A protein surface built from helices and loops poses a mixed chemical problem: a binder must cover nonpolar side chains while finding partners for the polar groups it takes out of water. Here that surface belongs to a DUF1318 domain-containing protein from Verrucomicrobiota.

Target sequence: MKKTSWTLIFAIASVAIGLVPQNAMAQNDEASIKQRMLARIASVDTLKLSGSVGENNKGFLEQRAMLNPAQTKTMNDENGDRKALYTILANRLGLSVAVVGQGRAESIREKSAPGVWAQQPSGQWSKT

The binder is an antibody Fv, with its heavy chain (HC) and light chain (LC) each numbered sequentially.

Starting design: VH: EVQLVQSGAEVKKPGSSVKVSCKASGGSFRNSEISWVRQAPGQGLEWMGVIVPRFGSTDYAQKFQGRVTITADESTSTAYMELSSLRSEDTAVYYCARRLVFIEKPTPAYWGQGTLVTVSS VL: NFMLTQPHSVSESPGKTVTISCTRSSGSIGISDIQWYQQRPGSAPTTVIYRNNERPSGVPDRFSGSIDSSSNSASLTISGLKTEDEADYYCQSSDVSTSSMVFGGGTKLTVL

The predicted pose of the binder on its target:
């Protein structure tokens, strides 16, 4: 079994989230964050597959092309929820927010569908 | 076995710099969290900063921002802490502390033996 | 930003039990894990408790850690006190947004 603490960082956003979307409540507990992220998956995937947004090496979405206001809001809302989730995980695991984000970035590079821009640890961008 | 061996004691003049080394053995060096902590005579423990070699990421206490640089050399499994513009109040024992991370459960912190830095005016 | 407050000193007789408190000034004590370090005179710190209540290999089971949310504090408990337990003890938590280790002021344990 790969590192349990590291595996928890990677798995929470993709596996533990329920299959049925619900309207997000304005809360920062882990369940509410995951539900908002689940509801946003299709919008985020559209941005990533278009190349307008990529996955940076800090575990956040990064603008790569012009975005309209709704797309910018989608990116910013996702990054806000990611930061909140990383903070919860950092406290639980005894790691910093920066380290959790860098670990998430590593997992995303390994597991992303083809055609997504992802930033390597070196800082260079490549398509998955 | 996780062990940390630090460089020897140093006597420095005000205004100079010191660079303390911390050689790690046991476990993966790149999958480490290495903190630097100092202790002035008769005082408690004071965090200075941290490095994670896997990502090359550093963070510093605001008190030391601009004067401290923490680096790591994976080829020698050695972390370094450099403190510049030394003052008499920088006289302290400087410790490195290491946890192995990115494993099933991060380890407890393991501490180096400490390096006394004396800044005499 | 938060502080951890410990008593300056505690004392107890060999064979007895002592508890050292560590109170957090703001935010929940349970938000981040608590570590405990032992420092004997002239020596480097060593970890005796990490992740609130876990002992590193080699630390006797007479060392235990606990969290109390009602008093917003952590405790280190040492039962069956031995003279070699005479040391300074520090609690530590993390501020994960700044990556900092936050230490308590330390407690001198005297075993009389």
């Amino acid at each position: 079994m790969k590192k349990t603490s590291w595996t928890l960082i990677f798995a929470i956003a993709s596996v533990a989230i329920g299959l049925v979307p619900q309207n997000a409540m304005a809360q920062n507990d882990e369940a509410s964050i995951k539900q908002r992220m689940l509801a946003r998956i299709a919008s985020v995937d559209t941005l990533k597959l278009s190349g307008s947004v990529g996955e940076n090496n800090k575990g956040f979405l990064e603008q790569r092309a012009m975005l309209n206001p709704a797309q910018t809001k989608t990116m910013n809302d996702e990054n806000g929820d990611r930061k909140a989730l990383y903070t919860i995980l950092a406290n639980r695991l005894g790691l910093s927010v920066a380290v959790v984000g860098q670990g998430r970035a590593e997992s995303i590079r390994e597991k992303s569908a083809p055609g997504v821009w992802a930033q390597q640890p070196s800082g260079q961008w490549s398509k998955t | 076995e996780v062990q940390l061996v630090q460089s020897g004691a140093e006597v420095k003049k005000p205004g100079s710099s010191v660079k303390v080394s911390c050689k790690a053995s046991g476990g993966s060096f790149r999958n480490s969290e290495i903190s630097w902590v100092r202790q002035a005579p008769g005082q408690g423990l004071e965090w200075m900063g941290v490095i994670v070699p896997r990502f090359g990421s550093t963070d510093y206490a605001q008190k030391f921002q601009g004067r401290v640089t923490i680096t790591a050399d994976e080829s020698t499994s050695t972390a370094y802490m450099e403190l510049s513009s030394l003052r008499s109040e920088d006289t302290a024992v400087y410790y490195c502390a290491r946890r192995l991370v990115f494993i099933e459960k991060p380890t407890p912190a393991y501490w180096g033996q400490g390096t006394l830095v004396t800044v005499s005016s | 930003n938060f502080m951890l407050t410990q008593p300056h000193s505690v004392s107890e007789s060999p064979g007895k039990t002592v508890t050292i408190s560590c109170t957090r000034s703001s935010g929940s004590i349970g938000i981040s894990d608590i570590q405990w370090y032992q420092q004997r005179p002239g020596s480097a710190p060593t970890t005796v408790i990490y992740r609130n209540n876990e002992r590193p290999s080699g630390v006797p089971d007479r060392f235990s850690g606990s969290i109390d949310s009602s008093s917003n504090s952590a405790s280190l408990t040492i039962s069956g006190l031995k003279t070699e337990d005479e040391a300074d003890y520090y609690c530590q938590s993390s501020d994960v947004s700044t990556s900092s280790m936050v230490f308590g002021g330390g407690t001198k344990l005297t075993v009389l």

Initially, HC loops meet target Trp6 and the stretch from Gly94 to Glu106, while LC loops meet target Ala90, Asn91 and Val97. Each candidate is made from and compared with the reference, the best design so far. Every structure is modelled, and every binding outcome is a prediction drawn from the modelled interface rather than a measurement.

Problem: If HC lysine 105 were changed to arginine, would binding suffer?

Solution: No, it is predicted to hold about steady, and the reference stays. Neither side chain at this CDR-H3 position keeps a lasting contact with the target. HC Phe55 gains packing against target Glu106, without evident benefit.

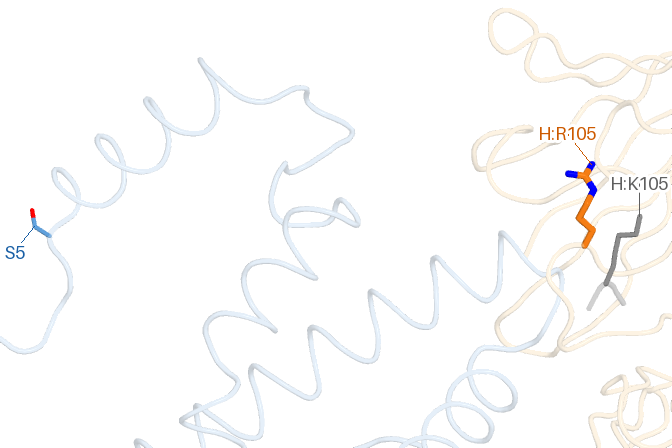
HC lysine 105 to arginine near target Ser5, with the old side chain gray, the new one orange and the target blue. These views use one predicted model apiece and draw its polar contacts as dashes; the description keeps to bonds found in a majority of the models.

Problem: What happens to binding when HC glutamate 104 becomes glycine?

Solution: Predicted binding goes up, and this candidate becomes the reference. The CDR-H3 glutamate only grazes target Thr4 and Ser5, and glycine is similarly peripheral. However, HC Pro106 now packs against target Leu93, and HC Phe55 against target Glu106. Removing the side chain may let the loop settle more comfortably.

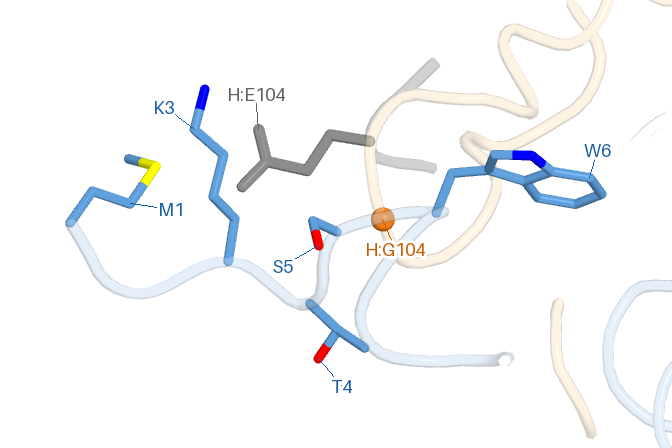
HC glutamate 104 to glycine, with target Thr4, Ser5 and Trp6.

Problem: How does binding shift, if at all, with LC isoleucine 31 to phenylalanine?

Solution: It shifts downward in the model. Isoleucine in CDR-L1 rests against target Asn91, whereas the ring only brushes Asn91 and Arg92. Packing also lapses between HC Phe102 and target Val99, and between LC Val96 and target Val97, suggesting that a poor fit disturbs other loops.

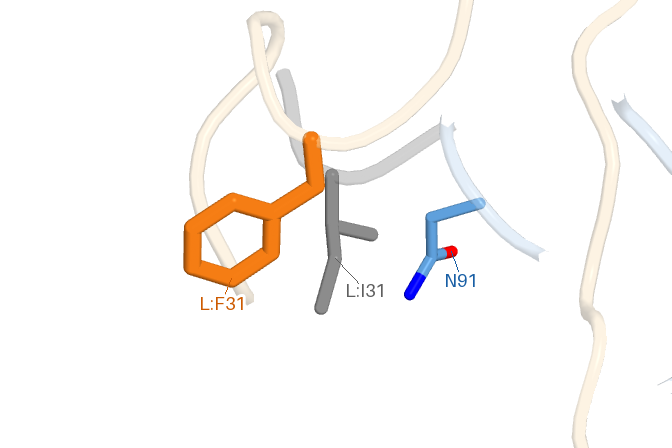
LC isoleucine 31 to phenylalanine, beside target Asn91.

Problem: How does HC phenylalanine 55 to threonine change affinity?

Solution: It is predicted to lower it sharply. The CDR-H2 ring lies across Val99, Gln102, Gly103 and Glu106 on a target helix. With threonine, no reliable bound arrangement emerges. Glycine leaves an open patch on a helix, which a broad ring probably covers much better than a small polar group.

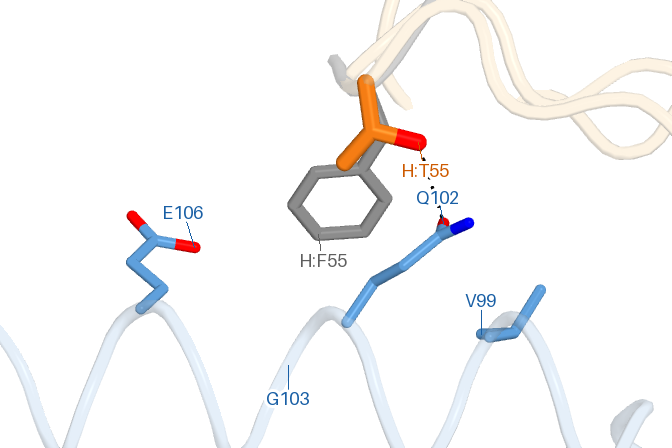
HC phenylalanine 55 to threonine, with target Val99, Gln102, Gly103 and Glu106.

Problem: Does HC arginine 54 to lysine retain, exceed or fall short of the reference's binding?

Solution: It is predicted to fall short. Both residues form a salt bridge from CDR-H2 to target Glu106, but with lysine, neighbouring HC Phe55 stops packing against that glutamate. Charge alone seems insufficient, and arginine's flat guanidinium group may position the glutamate better.

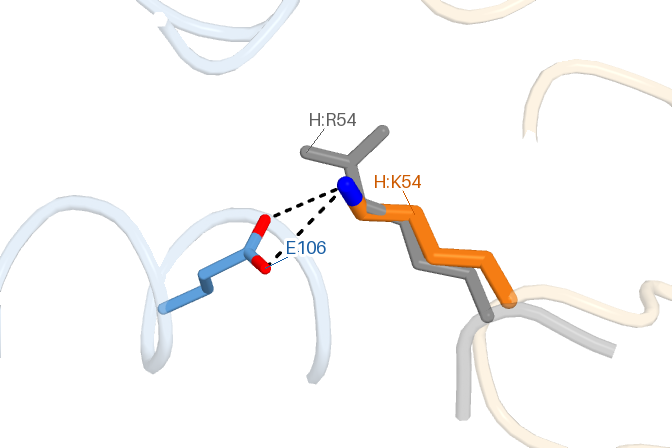
HC arginine 54 to lysine, beside target Glu106.

Problem: What does HC arginine 99 to serine mean for target engagement?

Solution: Much weaker engagement is expected. Arginine reaches from CDR-H3 to hydrogen-bond with the backbone of target Leu93 and Gly94. The serine candidate cannot be placed with confidence, plausibly because serine is too short to anchor that target loop.

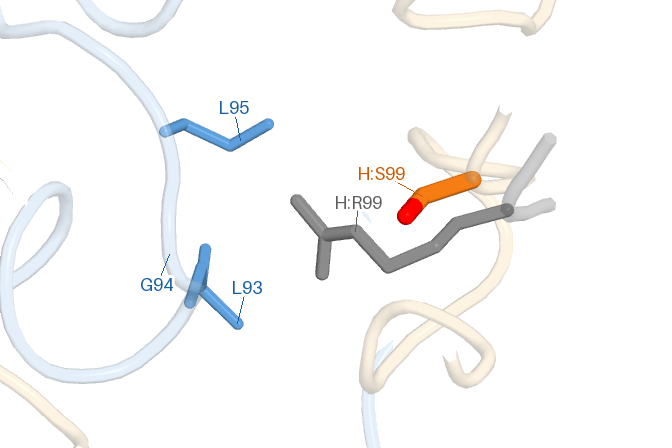
HC arginine 99 to serine, with target Leu93, Gly94 and Leu95.

Problem: If HC phenylalanine 55 were changed to isoleucine, would binding suffer?

Solution: Yes, predicted binding suffers greatly. As with threonine, the model finds no convincing placement once the ring is gone from target Val99, Gln102, Gly103 and Glu106. Since isoleucine is also hydrophobic, the ring's size and flatness probably matter.

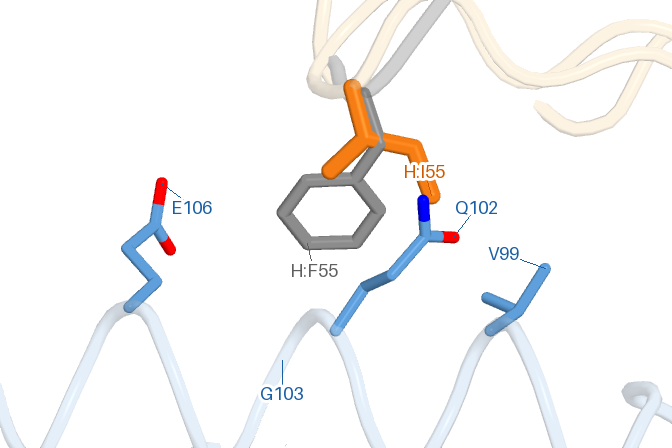
HC phenylalanine 55 to isoleucine, overlaid on the earlier pose, with target Val99, Gln102, Gly103 and Glu106.

Problem: What happens to binding when LC aspartate 33 becomes phenylalanine?

Solution: It is expected to go down. The CDR-L1 aspartate lightly touches target Asn91 and Arg92. Phenylalanine packs against Arg92, but HC Phe55 loses its packing with target Glu106. The new contact may not repay that loss and the removal of a negative charge near an arginine.

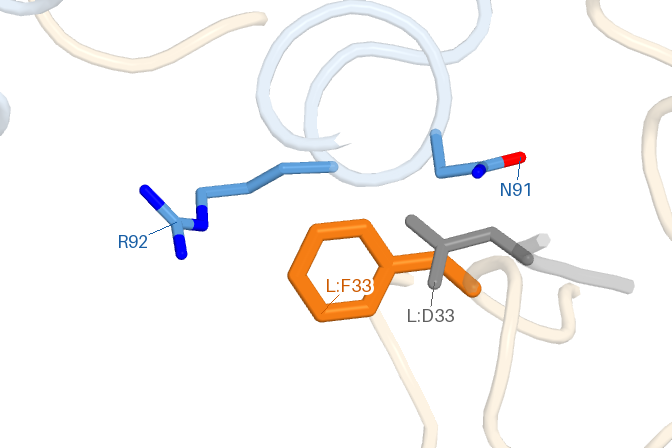
LC aspartate 33 to phenylalanine, with target Asn91 and Arg92.

Problem: How does binding shift, if at all, with LC serine 94 to tyrosine?

Solution: It shifts upward in the model, and the substitution joins the reference. Serine in CDR-L3 hardly reaches target Gly94, while tyrosine lies against it, probably filling space over the exposed backbone. HC Arg99 also gains packing with that glycine, and LC Val96 trades packing with target Val97 for Leu95.

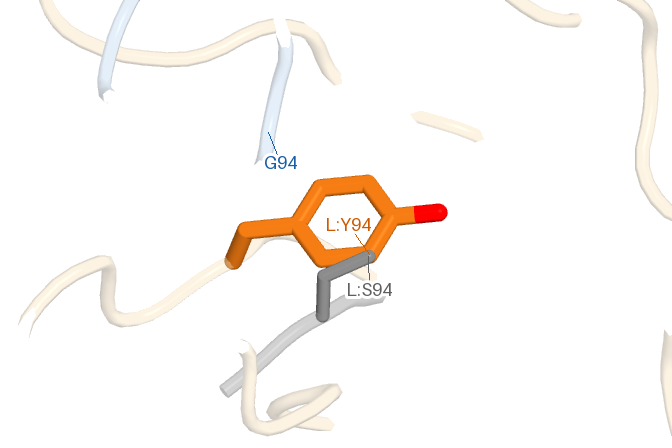
LC serine 94 to tyrosine, beside target Gly94.

Problem: How does HC glycine 104 to tyrosine change affinity?

Solution: It lowers computed affinity greatly. Glycine skims target Leu93, whereas tyrosine skims target Thr4 and the binder shifts position. HC Val52 and Phe55 come off target Val99, and HC Arg99 loses its hydrogen bond to the target Leu93 backbone. Together with the glutamate result, this suggests that the position favors smallness or flexibility.

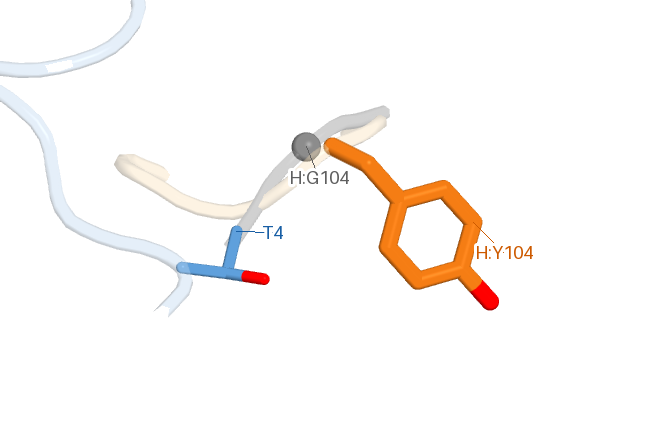
HC glycine 104 to tyrosine near target Thr4, with the old binder overlaid on the new pose.

Problem: Does LC isoleucine 31 to proline retain, exceed or fall short of the reference's binding?

Solution: The prediction is that it falls short. Proline keeps the packing against target Asn91, although LC Val96 loses its own against target Leu95. The local contacts do not explain the drop, but proline's constrained backbone may contribute.

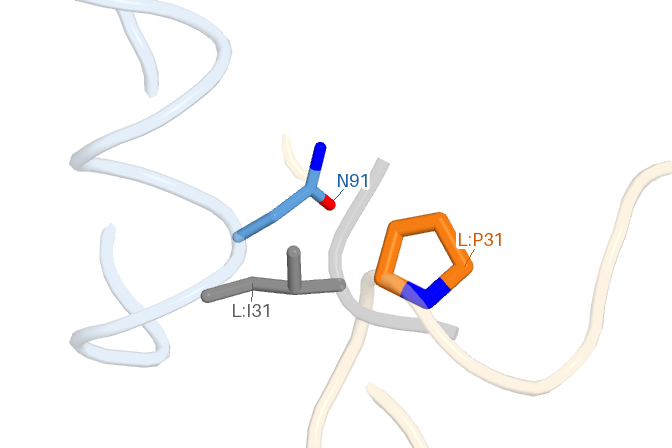
LC isoleucine 31 to proline, beside target Asn91.

Problem: What does LC isoleucine 31 to tyrosine mean for target engagement?

Solution: Far weaker engagement is predicted. Packing against target Asn91 dwindles to a glancing touch, LC Ser32 loses its hydrogen bond to that residue, and HC Arg99 stops packing against target Gly94. As with phenylalanine, an aromatic ring seems ill suited to this spot.

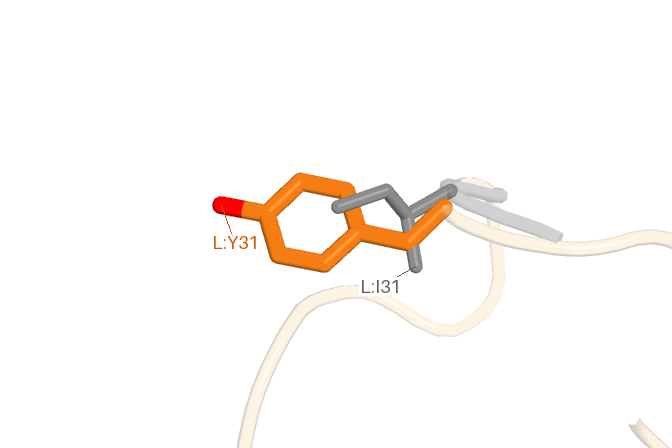
LC isoleucine 31 to tyrosine, with the old binder overlaid on the new pose and no target residue near enough to draw.

Problem: If HC glutamate 33 were changed to isoleucine, would binding suffer?

Solution: No, predicted binding improves, giving a new reference. The CDR-H1 glutamate scarcely meets target Gly94 and Leu95, whereas isoleucine packs against Leu95, probably a better match for that nonpolar side chain. LC Tyr94 gains packing there too, plus a hydrogen bond to the target Ser96 backbone. These gains apparently outweigh the packing lost by HC Arg99, Val101 and Pro106 along target Leu93 to Leu95.

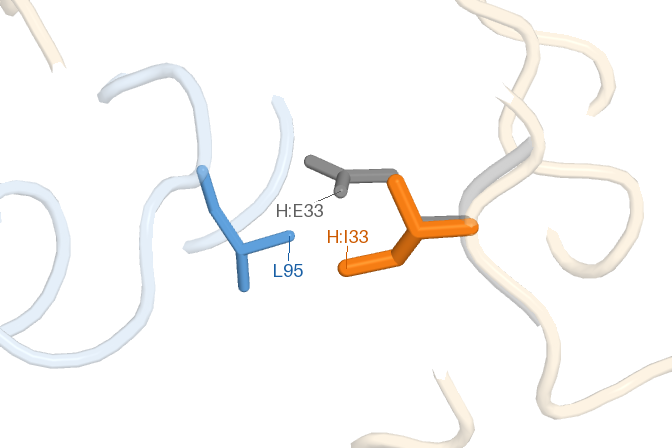
HC glutamate 33 to isoleucine beside target Leu95, with the old binder overlaid on the new pose.

Problem: What happens to binding when LC valine 96 becomes serine?

Solution: Modelled binding goes down. Valine in CDR-L3 covers target Ala90 and Asn91. Serine still packs against Ala90, hydrogen-bonds to Asn91 and pairs backbone to backbone with target Val97. HC Arg99 and LC Ser99 also gain contacts, but LC Tyr94 loses its hold on target Leu95 and Ser96. New hydrogen bonds must replace those made with water, so they may not compensate for lost packing.

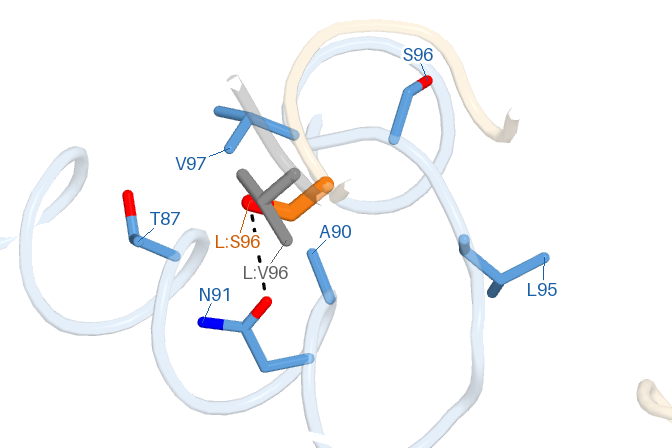
LC valine 96 to serine, with target Ala90, Asn91, Leu95, Ser96 and Val97.

Problem: How does binding shift, if at all, with HC phenylalanine 102 to tyrosine?

Solution: The predicted shift is downward. Phenylalanine in CDR-H3 nestles against target Trp6 and Val99, while tyrosine merely brushes target Ser5. HC Arg99 also loses its hydrogen bond to the target Gly94 backbone. The added hydroxyl probably fits this nonpolar patch poorly.

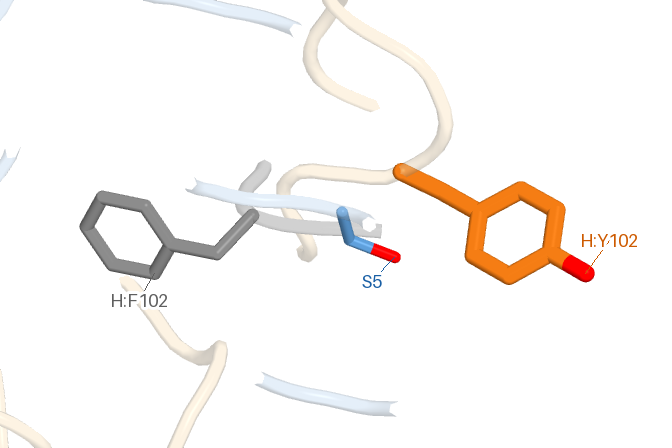
HC phenylalanine 102 to tyrosine near target Ser5, with the old binder overlaid on the new pose.

Problem: How does HC lysine 105 to threonine change affinity?

Solution: It leaves predicted affinity about unchanged, so lysine stays. Lysine grazes target Thr4, and threonine grazes Thr4 and Ser5. HC Val101 and Pro106 regain packing against target Leu95 and Leu93, respectively, without a clear benefit. As with arginine, the position seems too peripheral to matter much.

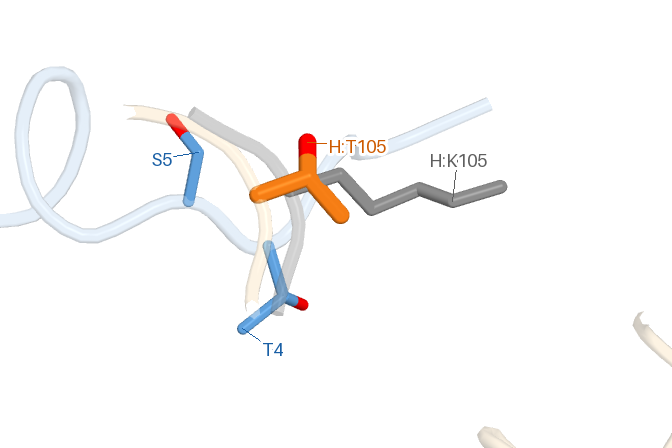
HC lysine 105 to threonine, with target Thr4 and Ser5.

The best design carries HC glutamate 104 to glycine, LC serine 94 to tyrosine and HC glutamate 33 to isoleucine. It is predicted to bind far better than the starting design, and its interface is modelled with confidence.

Final design: VH: EVQLVQSGAEVKKPGSSVKVSCKASGGSFRNSIISWVRQAPGQGLEWMGVIVPRFGSTDYAQKFQGRVTITADESTSTAYMELSSLRSEDTAVYYCARRLVFIGKPTPAYWGQGTLVTVSS VL: NFMLTQPHSVSESPGKTVTISCTRSSGSIGISDIQWYQQRPGSAPTTVIYRNNERPSGVPDRFSGSIDSSSNSASLTISGLKTEDEADYYCQSYDVSTSSMVFGGGTKLTVL

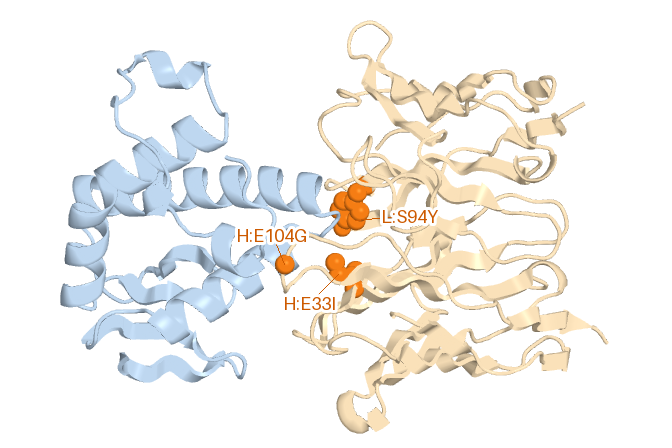
The final complex, with the target pale blue, the binder pale orange and the substituted side chains as orange spheres.

Along the target helix from Val99 to Glu106, the predictions favor an aromatic ring at HC 55 and arginine over lysine at HC 54. In the final model, HC Arg30 also forms a salt bridge with target Glu106, HC Val52 packs against target Val99 and HC Ser57 hydrogen-bonds to target Gln102, though these positions are untested.

Around target Leu93 to Ser96, they favor HC Arg99 for backbone hydrogen bonds, nonpolar isoleucine at HC 33 and tyrosine at LC 94. Target Trp6 and Val99 suit phenylalanine at HC 102. Target Ala90 and Asn91 suit the branched aliphatic pair LC Ile31 and Val96, with a hydrogen bond from LC Ser32 to Asn91. Glycine is preferred at HC 104, while HC 105 tolerates the alternatives tried.

The predictions disfavor shrinking HC Phe55 or Arg99, adding bulk at HC 104, placing aromatics or proline at LC 31, putting phenylalanine at LC 33, and bringing a hydroxyl to HC 102 or LC 96.